Target, a SnoaL-like domain-containing protein from Actinomycetota: MDDRVRVVLDVIQAVQDRDAETLDRLYHDDLEFREPPSLPYGGDLEGKAVLQEQLESDPQRTWLGTWGPLQPTEAERRFDPRVVAVNGDEVVVKYWMRGVGPDGERFESEVLGLYEVRDGKFARAQMFHFDTAAMVEFLNRAR

Starting binder, a 64-residue minibinder: MDVSDLPVTDENFRAIGRIAVADMAKFEGEDLTDDEIDDLVEEAMDDPKKKKAVLSELKFNMMF

Modelled complex:
């Protein structure tokens, strides 16, 4: 297995398992990420500074503020990652984003994550959702 | 990425902290009441280790 693929899969597993020690080891100091601009937590590059701005202005616009109330139980919290491409420092993984609305409505949608590994660490993430419009509609109904 | 030094007002910490504590409890299979969650958030405001744990929930976002 390519070492860059292992870094990406280990990060995904650590998020699923809530393994903060592994994330502290594998996250690049300059970790950047991009979420679709139409989502409450959307933006070009997220990092410590962007997170600080969201926390100071409207903490419910963060990813945690948006999806935290909609998380499934531990037993159902699975990403089911599958590596679909590797090119140089870039790794593409298909995974599933899952949520449960306040009335018990289940949501799931496929995501392609485009990840970059630098210096043996998880350095950049950009997420492409199969149907961002459906996700926005689910989040609006769950409000 | 080190979230322990993030500046946050008490009001905004309560807002995000309530969500983080509820999610942590759900992950661990605990069934906490709204009052129990609020009590844990207030305890975390006065305990640096607990405050760090609440803010660490931000590490499990879409950082992958």
């Amino acid at each position: 297995m390519d070492d860059r693929v292992r870094v990406v899969l280990d990060v995904i597993q650590a998020v699923q398992d809530r393994d903060a020690e592994t994330l502290d080891r594998l996250y690049h100091d300059d970790l950047e990420f991009r979420e679709p601009p139409s989502l409450p937590y959307g933006g070009d590059l997220e990092g410590k500074a962007v997170l600080q701005e969201q926390l100071e202005s409207d903490p419910q616009r963060t990813w945690l503020g948006t999806w935290g109330p909609l998380q499934p139980t531990e037993a159902e919290r699975r990403f089911d990652p599958r590596v679909v491409a590797v090119n140089g420092d870039e790794v593409v993984v298909k995974y599933w984003m899952r949520g449960v609305g306040p009335d018990g409505e289940r949501f799931e949608s496929e995501v392609l994550g485009l990840y970059e590994v630098r210096d043996g660490k998880f350095a950049r993430a950009q997420m492409f959702h199969f149907d961002t419009a459906a996700m926005v509609e689910f989040l609006n109904r769950a409000r | 990425m080190d979230v322990s030094d993030l500046p946050v007002t008490d009001e905004n910490f309560r807002a995000i902290g309530r969500i983080a504590v509820a999610d942590m409890a759900k992950f661990e299979g605990e069934d906490l009441t709204d009052d129990e969650i609020d009590d844990l958030v207030e305890e975390a405001m006065d305990d640096p280790k607990k405050k760090k744990a609440v803010l660490s929930e931000l590490k499990f976002n879409m950082m992958f």

The site combined target helices carrying L23, L51, L55, W63 and L64 with strands carrying F33, Y95 and F122, bordered by charged residues such as R18, D24 and R77. The binder approached it with its N-terminal loop, first and third helices, and C-terminal tail. All structures and changes in binding below were computed, and none was measured in a lab.

## Step 1: P7V + M63Q

P7V + M63Q ranked far worse than the starting design. Binder P7 had rested on target Q52, while M63 in the tail grazed target F122 and A125. The mutant could not be placed reliably, leaving the cause unclear.

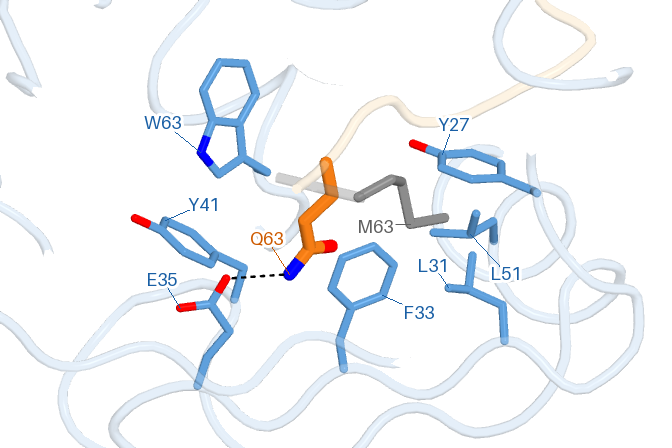
M63Q near target F33, E35 and W63, with the old side chain in gray, the new one in orange and target residues in blue. Dashes in these pictures mark polar contacts in a single prediction; the description keeps to bonds found in a majority of the models.

## Step 2: M62T + F64H

With M62T + F64H, predicted affinity fell sharply. Binder M62 had brushed target F33 and M127, and F64 had packed against target V15, F79 and Y95. No dependable pose emerged, though making the tail more polar plausibly suited these greasy neighbors poorly.

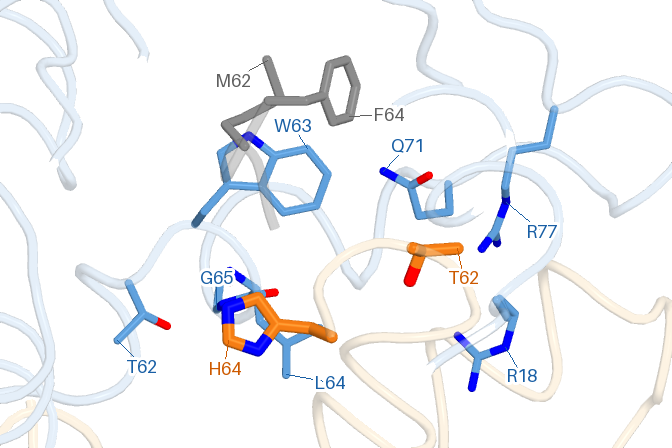
M62T + F64H laid onto the earlier pose, near target R18, W63 and R77.

## Step 3: N12K + K59M

N12K + K59M was predicted to boost binding greatly and became the parent sequence. In the binder's third helix, K59 had formed a salt bridge with target D24, whereas M59 settled against target A20, L23, Y27 and L51, a natural setting for an uncharged, flexible chain. In the first helix, N12 had hydrogen-bonded to the backbone of target L55 and E56, which K12 only skimmed. Binder M1 also gained backbone hydrogen bonds to target D24 and Y27. The new packing is a likely explanation, but neither mutation was tested alone.

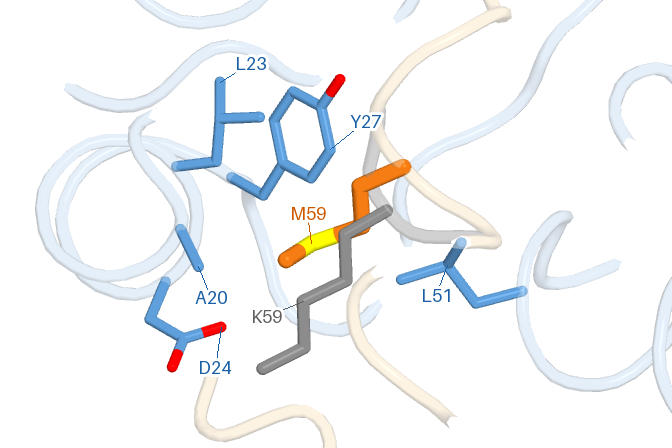
K59M among target A20, L23, D24, Y27 and L51.

## Step 4: M1I + F60E

M1I + F60E was a much poorer predicted binder. Besides its backbone bonds, binder M1 had contacted target D29 and L51, while F60 lay against target R18, A20 and L23. The model found no convincing pose, perhaps because a carboxylate cannot replace a ring on that partly nonpolar patch.

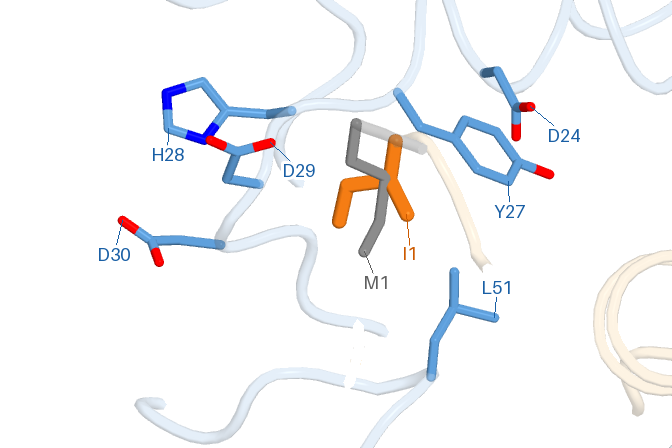
M1I laid onto the earlier pose, near target D24, Y27 and D29.

## Step 5: D2W + P7S

Predicted affinity decreased steeply with D2W + P7S. Binder D2 had sat near the like-charged target D24, and W2 instead packed on target Y27, L31 and K48. S7 kept proline's backbone bond to target Q52 but lost its packing. The pose shifted and binder M1 lost its backbone bonds, which may have outweighed relieving the repulsion.

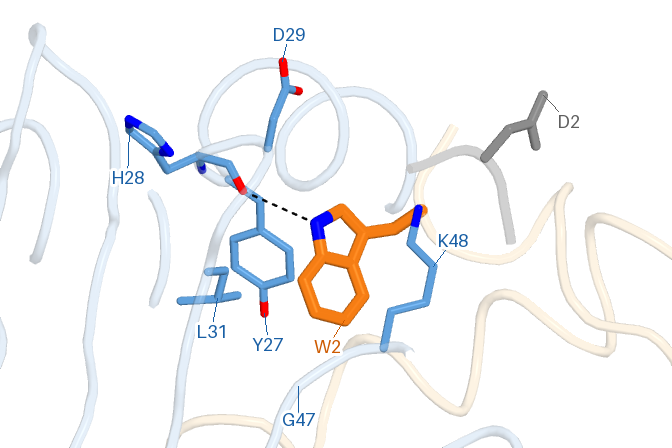
D2W near target Y27, L31 and K48, with the old binder laid onto the new pose.

## Step 6: A20I + L55Y

A20I + L55Y ranked far below the parent sequence. In the binder's first helix, I20 pressed on target L64, which alanine had only grazed. In the third, Y55 found no stable partner, where leucine had brushed the target's own L55. The pose moved, suggesting that the added bulk was hard to accommodate.

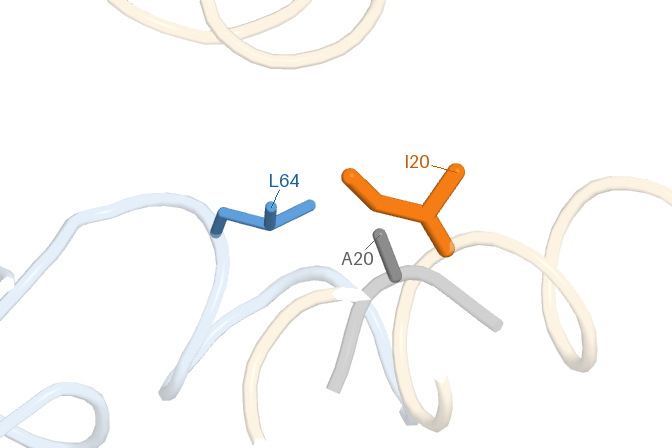
A20I beside target L64.

## Step 7: D23N + F64R

D23N + F64R was predicted to diminish binding. Binder N23 kept the aspartate's contact with target G68, reached P69 and hydrogen-bonded to the backbone of L64. Binder F64 had by now nestled among target W67, Q71, F79, M97 and R98. R64 retained W67 and M97 and packed on Y41 and W63 but lost the others, so a ring may fit this aromatic-rich pocket better.

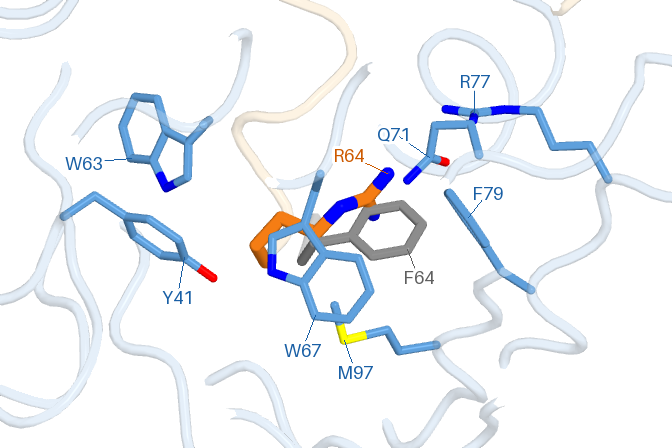
F64R among target Y41, W63, W67, F79 and M97.

## Step 8: M1L + F60Q

Predicted affinity fell a long way with M1L + F60Q. Binder L1 lacked methionine's backbone bonds to target D24 and Y27, and Q60 kept only L23 of the phenylalanine's target partners. Either loss could have contributed.

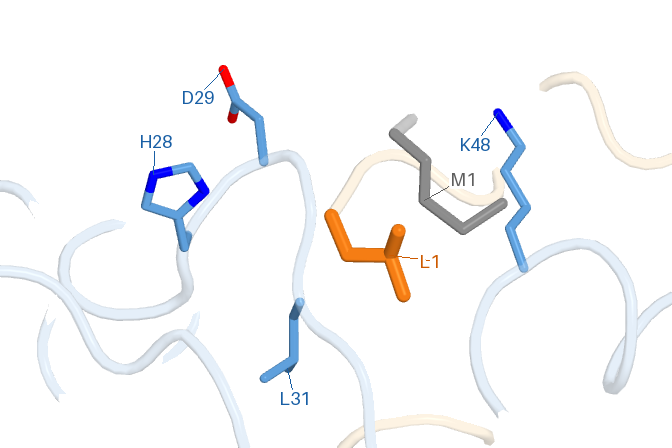
M1L near target H28, D29 and K48, with the old binder laid onto the new pose.

## Step 9: P7A + L58A

P7A + L58A ranked much worse. Binder A7 kept the backbone bond to target Q52 without packing on it. In the third helix, L58 had leaned on target Q54 and L55, whereas A58 hardly reached target L51 and L64. The pose shifted, possibly because the short side chains offered too little support.

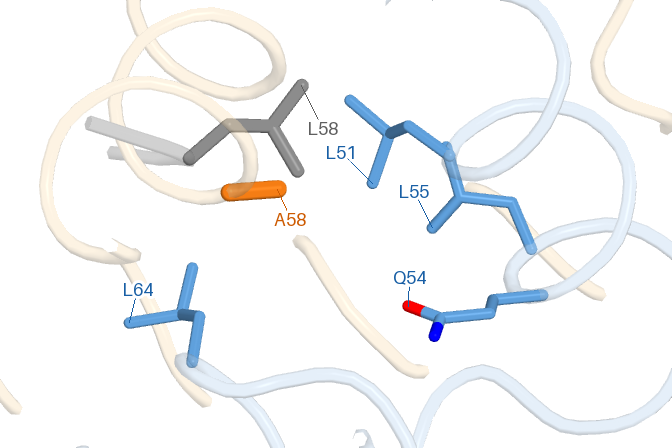
L58A near target L51, Q54, L55 and L64.

## Step 10: D2L + I19F

D2L + I19F left predicted affinity about the same and was not carried forward. Binder L2 replaced the repulsion with target D24 by packing. In the first helix, F19 kept isoleucine's contacts with target P59, L64 and G65 and added Q60. These apparent gains brought no net benefit.

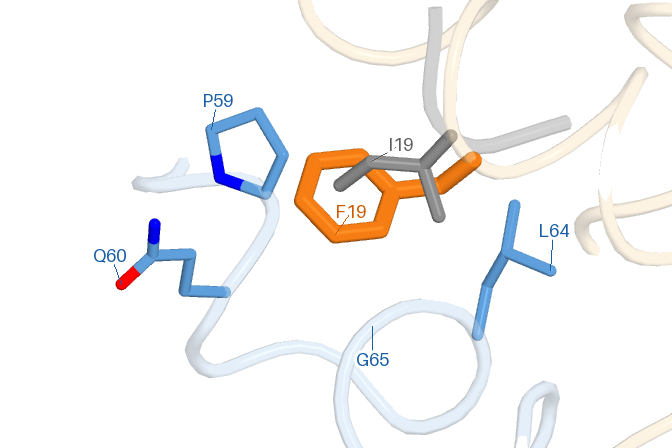
I19F against target P59, Q60, L64 and G65.

## Step 11: I19V + M62A

I19V + M62A gave a poorer predicted binder. Binder V19 held target L64 but no longer reached P59 or G65. Binder M62 had spanned target F33, V50, L51 and W63, and A62 kept only F33. Both truncations probably left hydrophobic surface uncovered.

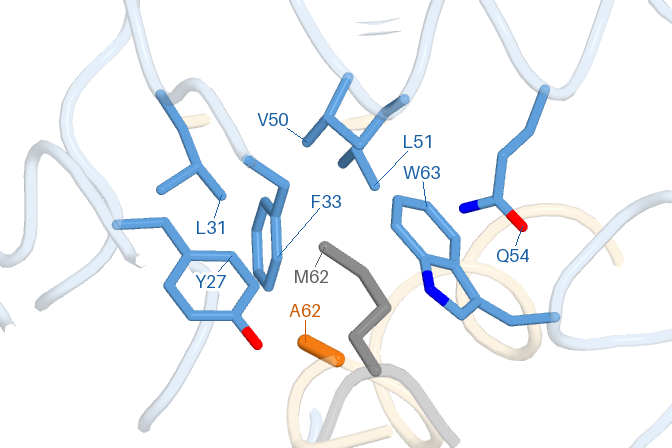
M62A near target F33, V50, L51 and W63.

## Step 12: M1F + M63V

M1F + M63V was predicted to diminish binding substantially. Binder F1 kept the backbone bond to target D24 but lost the one to Y27. Binder M63 had reached in among target I12, V15, F79, Y95 and Y115, with a backbone bond to Y95. V63 made only glancing contacts, suggesting it was too short for this pocket.

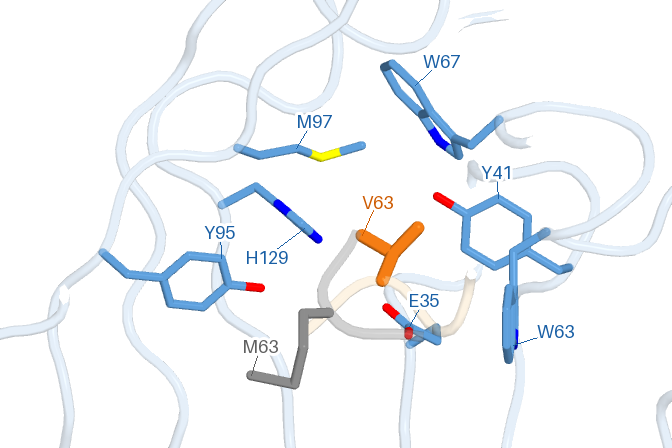
M63V near target E35, Y41, W63 and Y95.

## Step 13: K26Y + M59A

With K26Y + M59A, predicted affinity decreased markedly. Binder K26, in the first helix, had hydrogen-bonded to the backbone of target P69, and Y26 bonded to that of P72, T73 and E74 instead. Binder A59 merely skimmed target Y27, giving up methionine's packing, a loss that would be consistent with step 3.

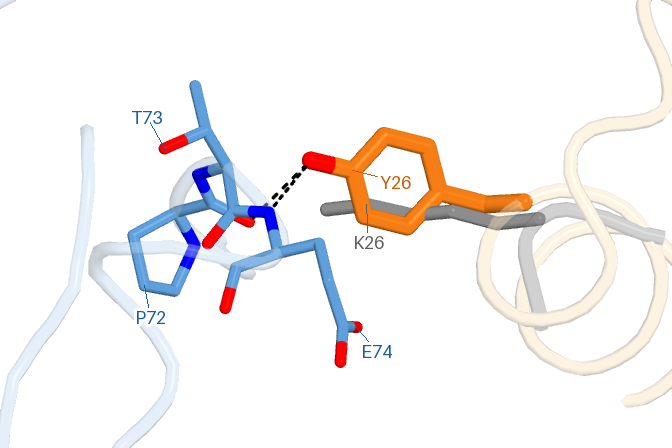
K26Y beside target P72, T73 and E74, with the old binder laid onto the new pose.

## Step 14: D23N + M63F

Predicted affinity rose with D23N + M63F, which became the new parent sequence. Binder F63 kept methionine's contacts and extended to target V11, F33, F122 and M127, as a broad ring might in a pocket lined with aliphatic and aromatic residues. Binder N23 again added target P69 to G68. Fuller packing is an appealing explanation, but N23 may have contributed too.

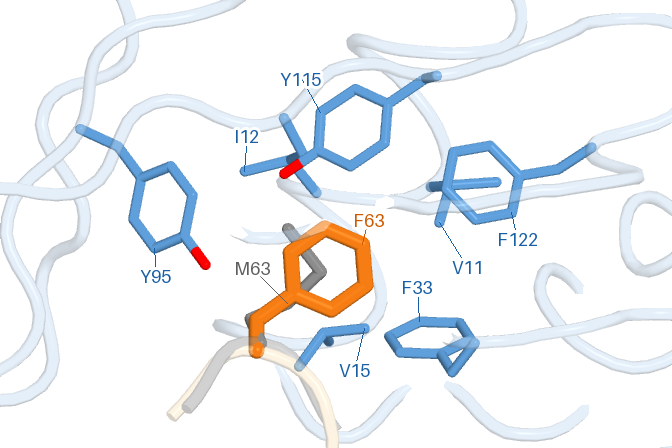
M63F among target V11, I12, V15, F33, Y95, Y115 and F122.

## Step 15: F60Y + M62H

F60Y + M62H ranked far worse. Binder Y60 preserved the ring's contacts and added a hydrogen bond to the backbone of target R18. H62 stayed against target F33 and W63 but lost V50 and L51. That loss may matter more, although a cost from the new hydroxyl cannot be excluded.

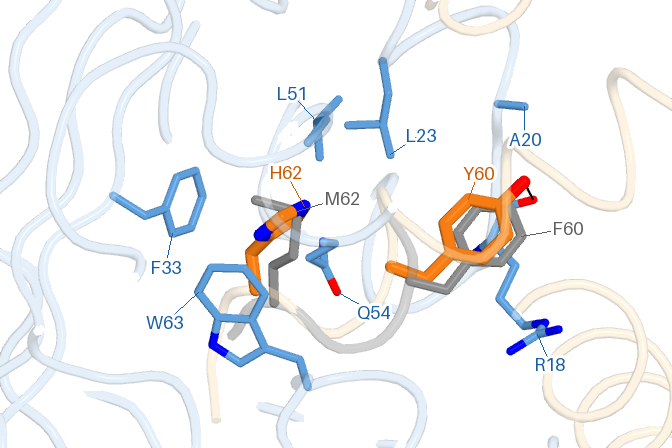
F60Y + M62H near target R18, A20, L23, F33, L51 and W63.

## Step 16: N61Y + F64R

Predicted affinity decreased with N61Y + F64R. Binder Y61 traded asparagine's hydrogen bond to target Q71 for one to R18 and packed more broadly. R64 formed a salt bridge with target E35 but left F79 and M97. As in step 7, the arginine's new contacts may not have made up for the ring.

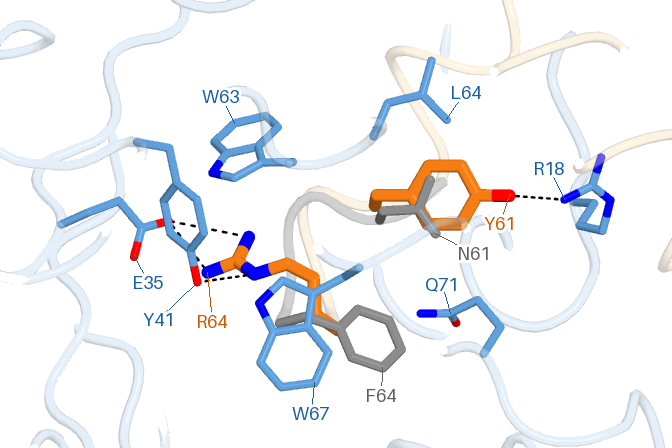
N61Y + F64R near target R18, E35, Y41, W63 and Q71.

## Step 17: I16M + F60W

I16M + F60W made a far poorer predicted binder. In the first helix, M16 added target L55 and T62 to isoleucine's P59 and L64. Binder W60 kept target A20 and L23 but lost R18 and the backbone bond to R77. The pose shifted, hinting that one of the replacements did not fit.

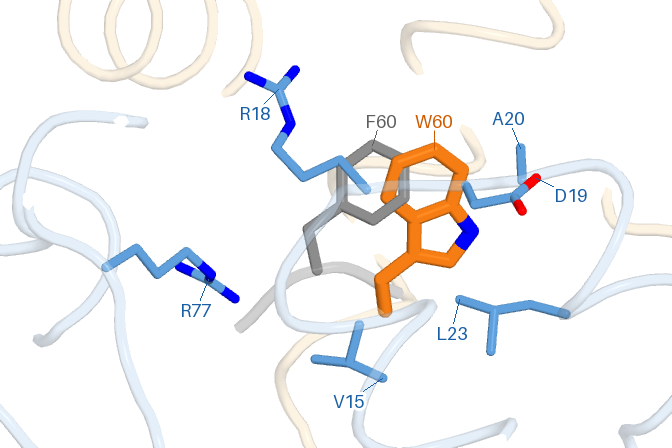
F60W near target R18, A20, L23 and R77.

## Step 18: F60D + N61T

F60D + N61T was predicted to diminish binding severely. Binder D60 made a salt bridge with target R77 and touched W63, but abandoned R18, A20 and L23. T61 gained target F33 while losing the hydrogen bond to Q71. The charge pair seemingly could not offset these losses.

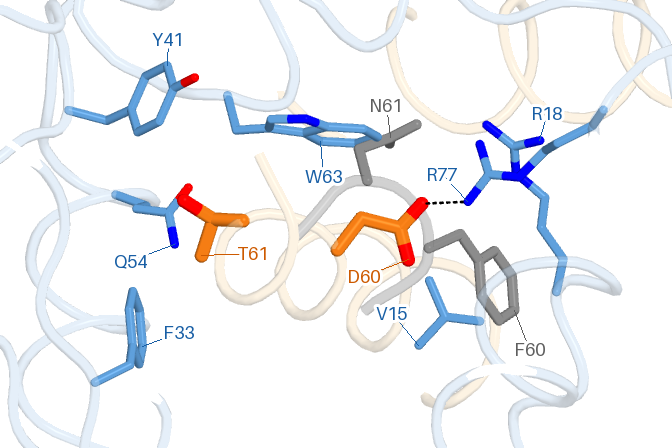
F60D + N61T near target R18, F33, W63 and R77.

## Step 19: P7D + F60D

Predicted affinity fell heavily with P7D + F60D. Binder D7 kept only the backbone bond to target Q52. This time D60 formed no salt bridge and just brushed target V15, so both positions gave up packing, a likely cause of the drop.

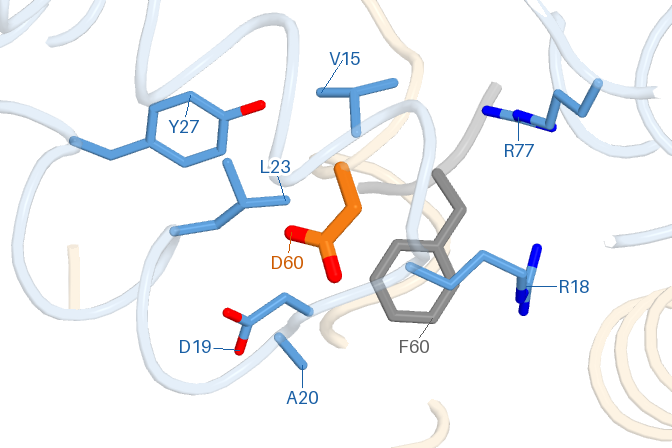
F60D near target V15, R18, A20, L23 and R77.

## What the target wants

The best design carried N12K + D23N + K59M + M63F. It ranked far better than the start and had a confidently predicted interface.

Final sequence: MDVSDLPVTDEKFRAIGRIAVANMAKFEGEDLTDDEIDDLVEEAMDDPKKKKAVLSELMFNMFF

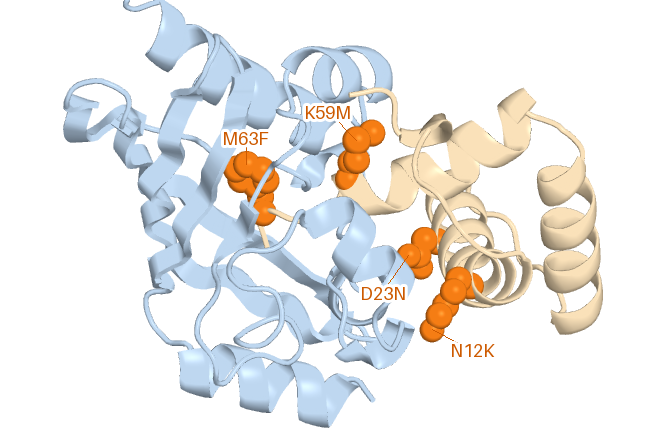
The final complex, with the target in pale blue, the binder in pale orange and the side chains that differ from the start as orange spheres.

The predictions favor a largely hydrophobic C-terminal stretch, although every mutation came paired, so individual preferences are inferences. Binder position 59 suits methionine against target A20, L23, Y27 and L51, and position 63 suits phenylalanine in the pocket around target V15, Y95 and F122. Around them, the models favor leucine at 58, a long nonpolar chain at 62 and phenylalanine at 60 and 64. Every variant that replaced F60 ranked far worse, even with another aromatic.

Elsewhere, the predictions favor keeping binder M1 with its backbone bonds to target D24 and Y27, P7 against target Q52, and nonpolar side chains at 16 and 19 over target P59 and L64. They argue against shortening the side chains that pack, making the tail's hydrophobic residues polar or charged, and giving up packing for an extra hydrogen bond or salt bridge.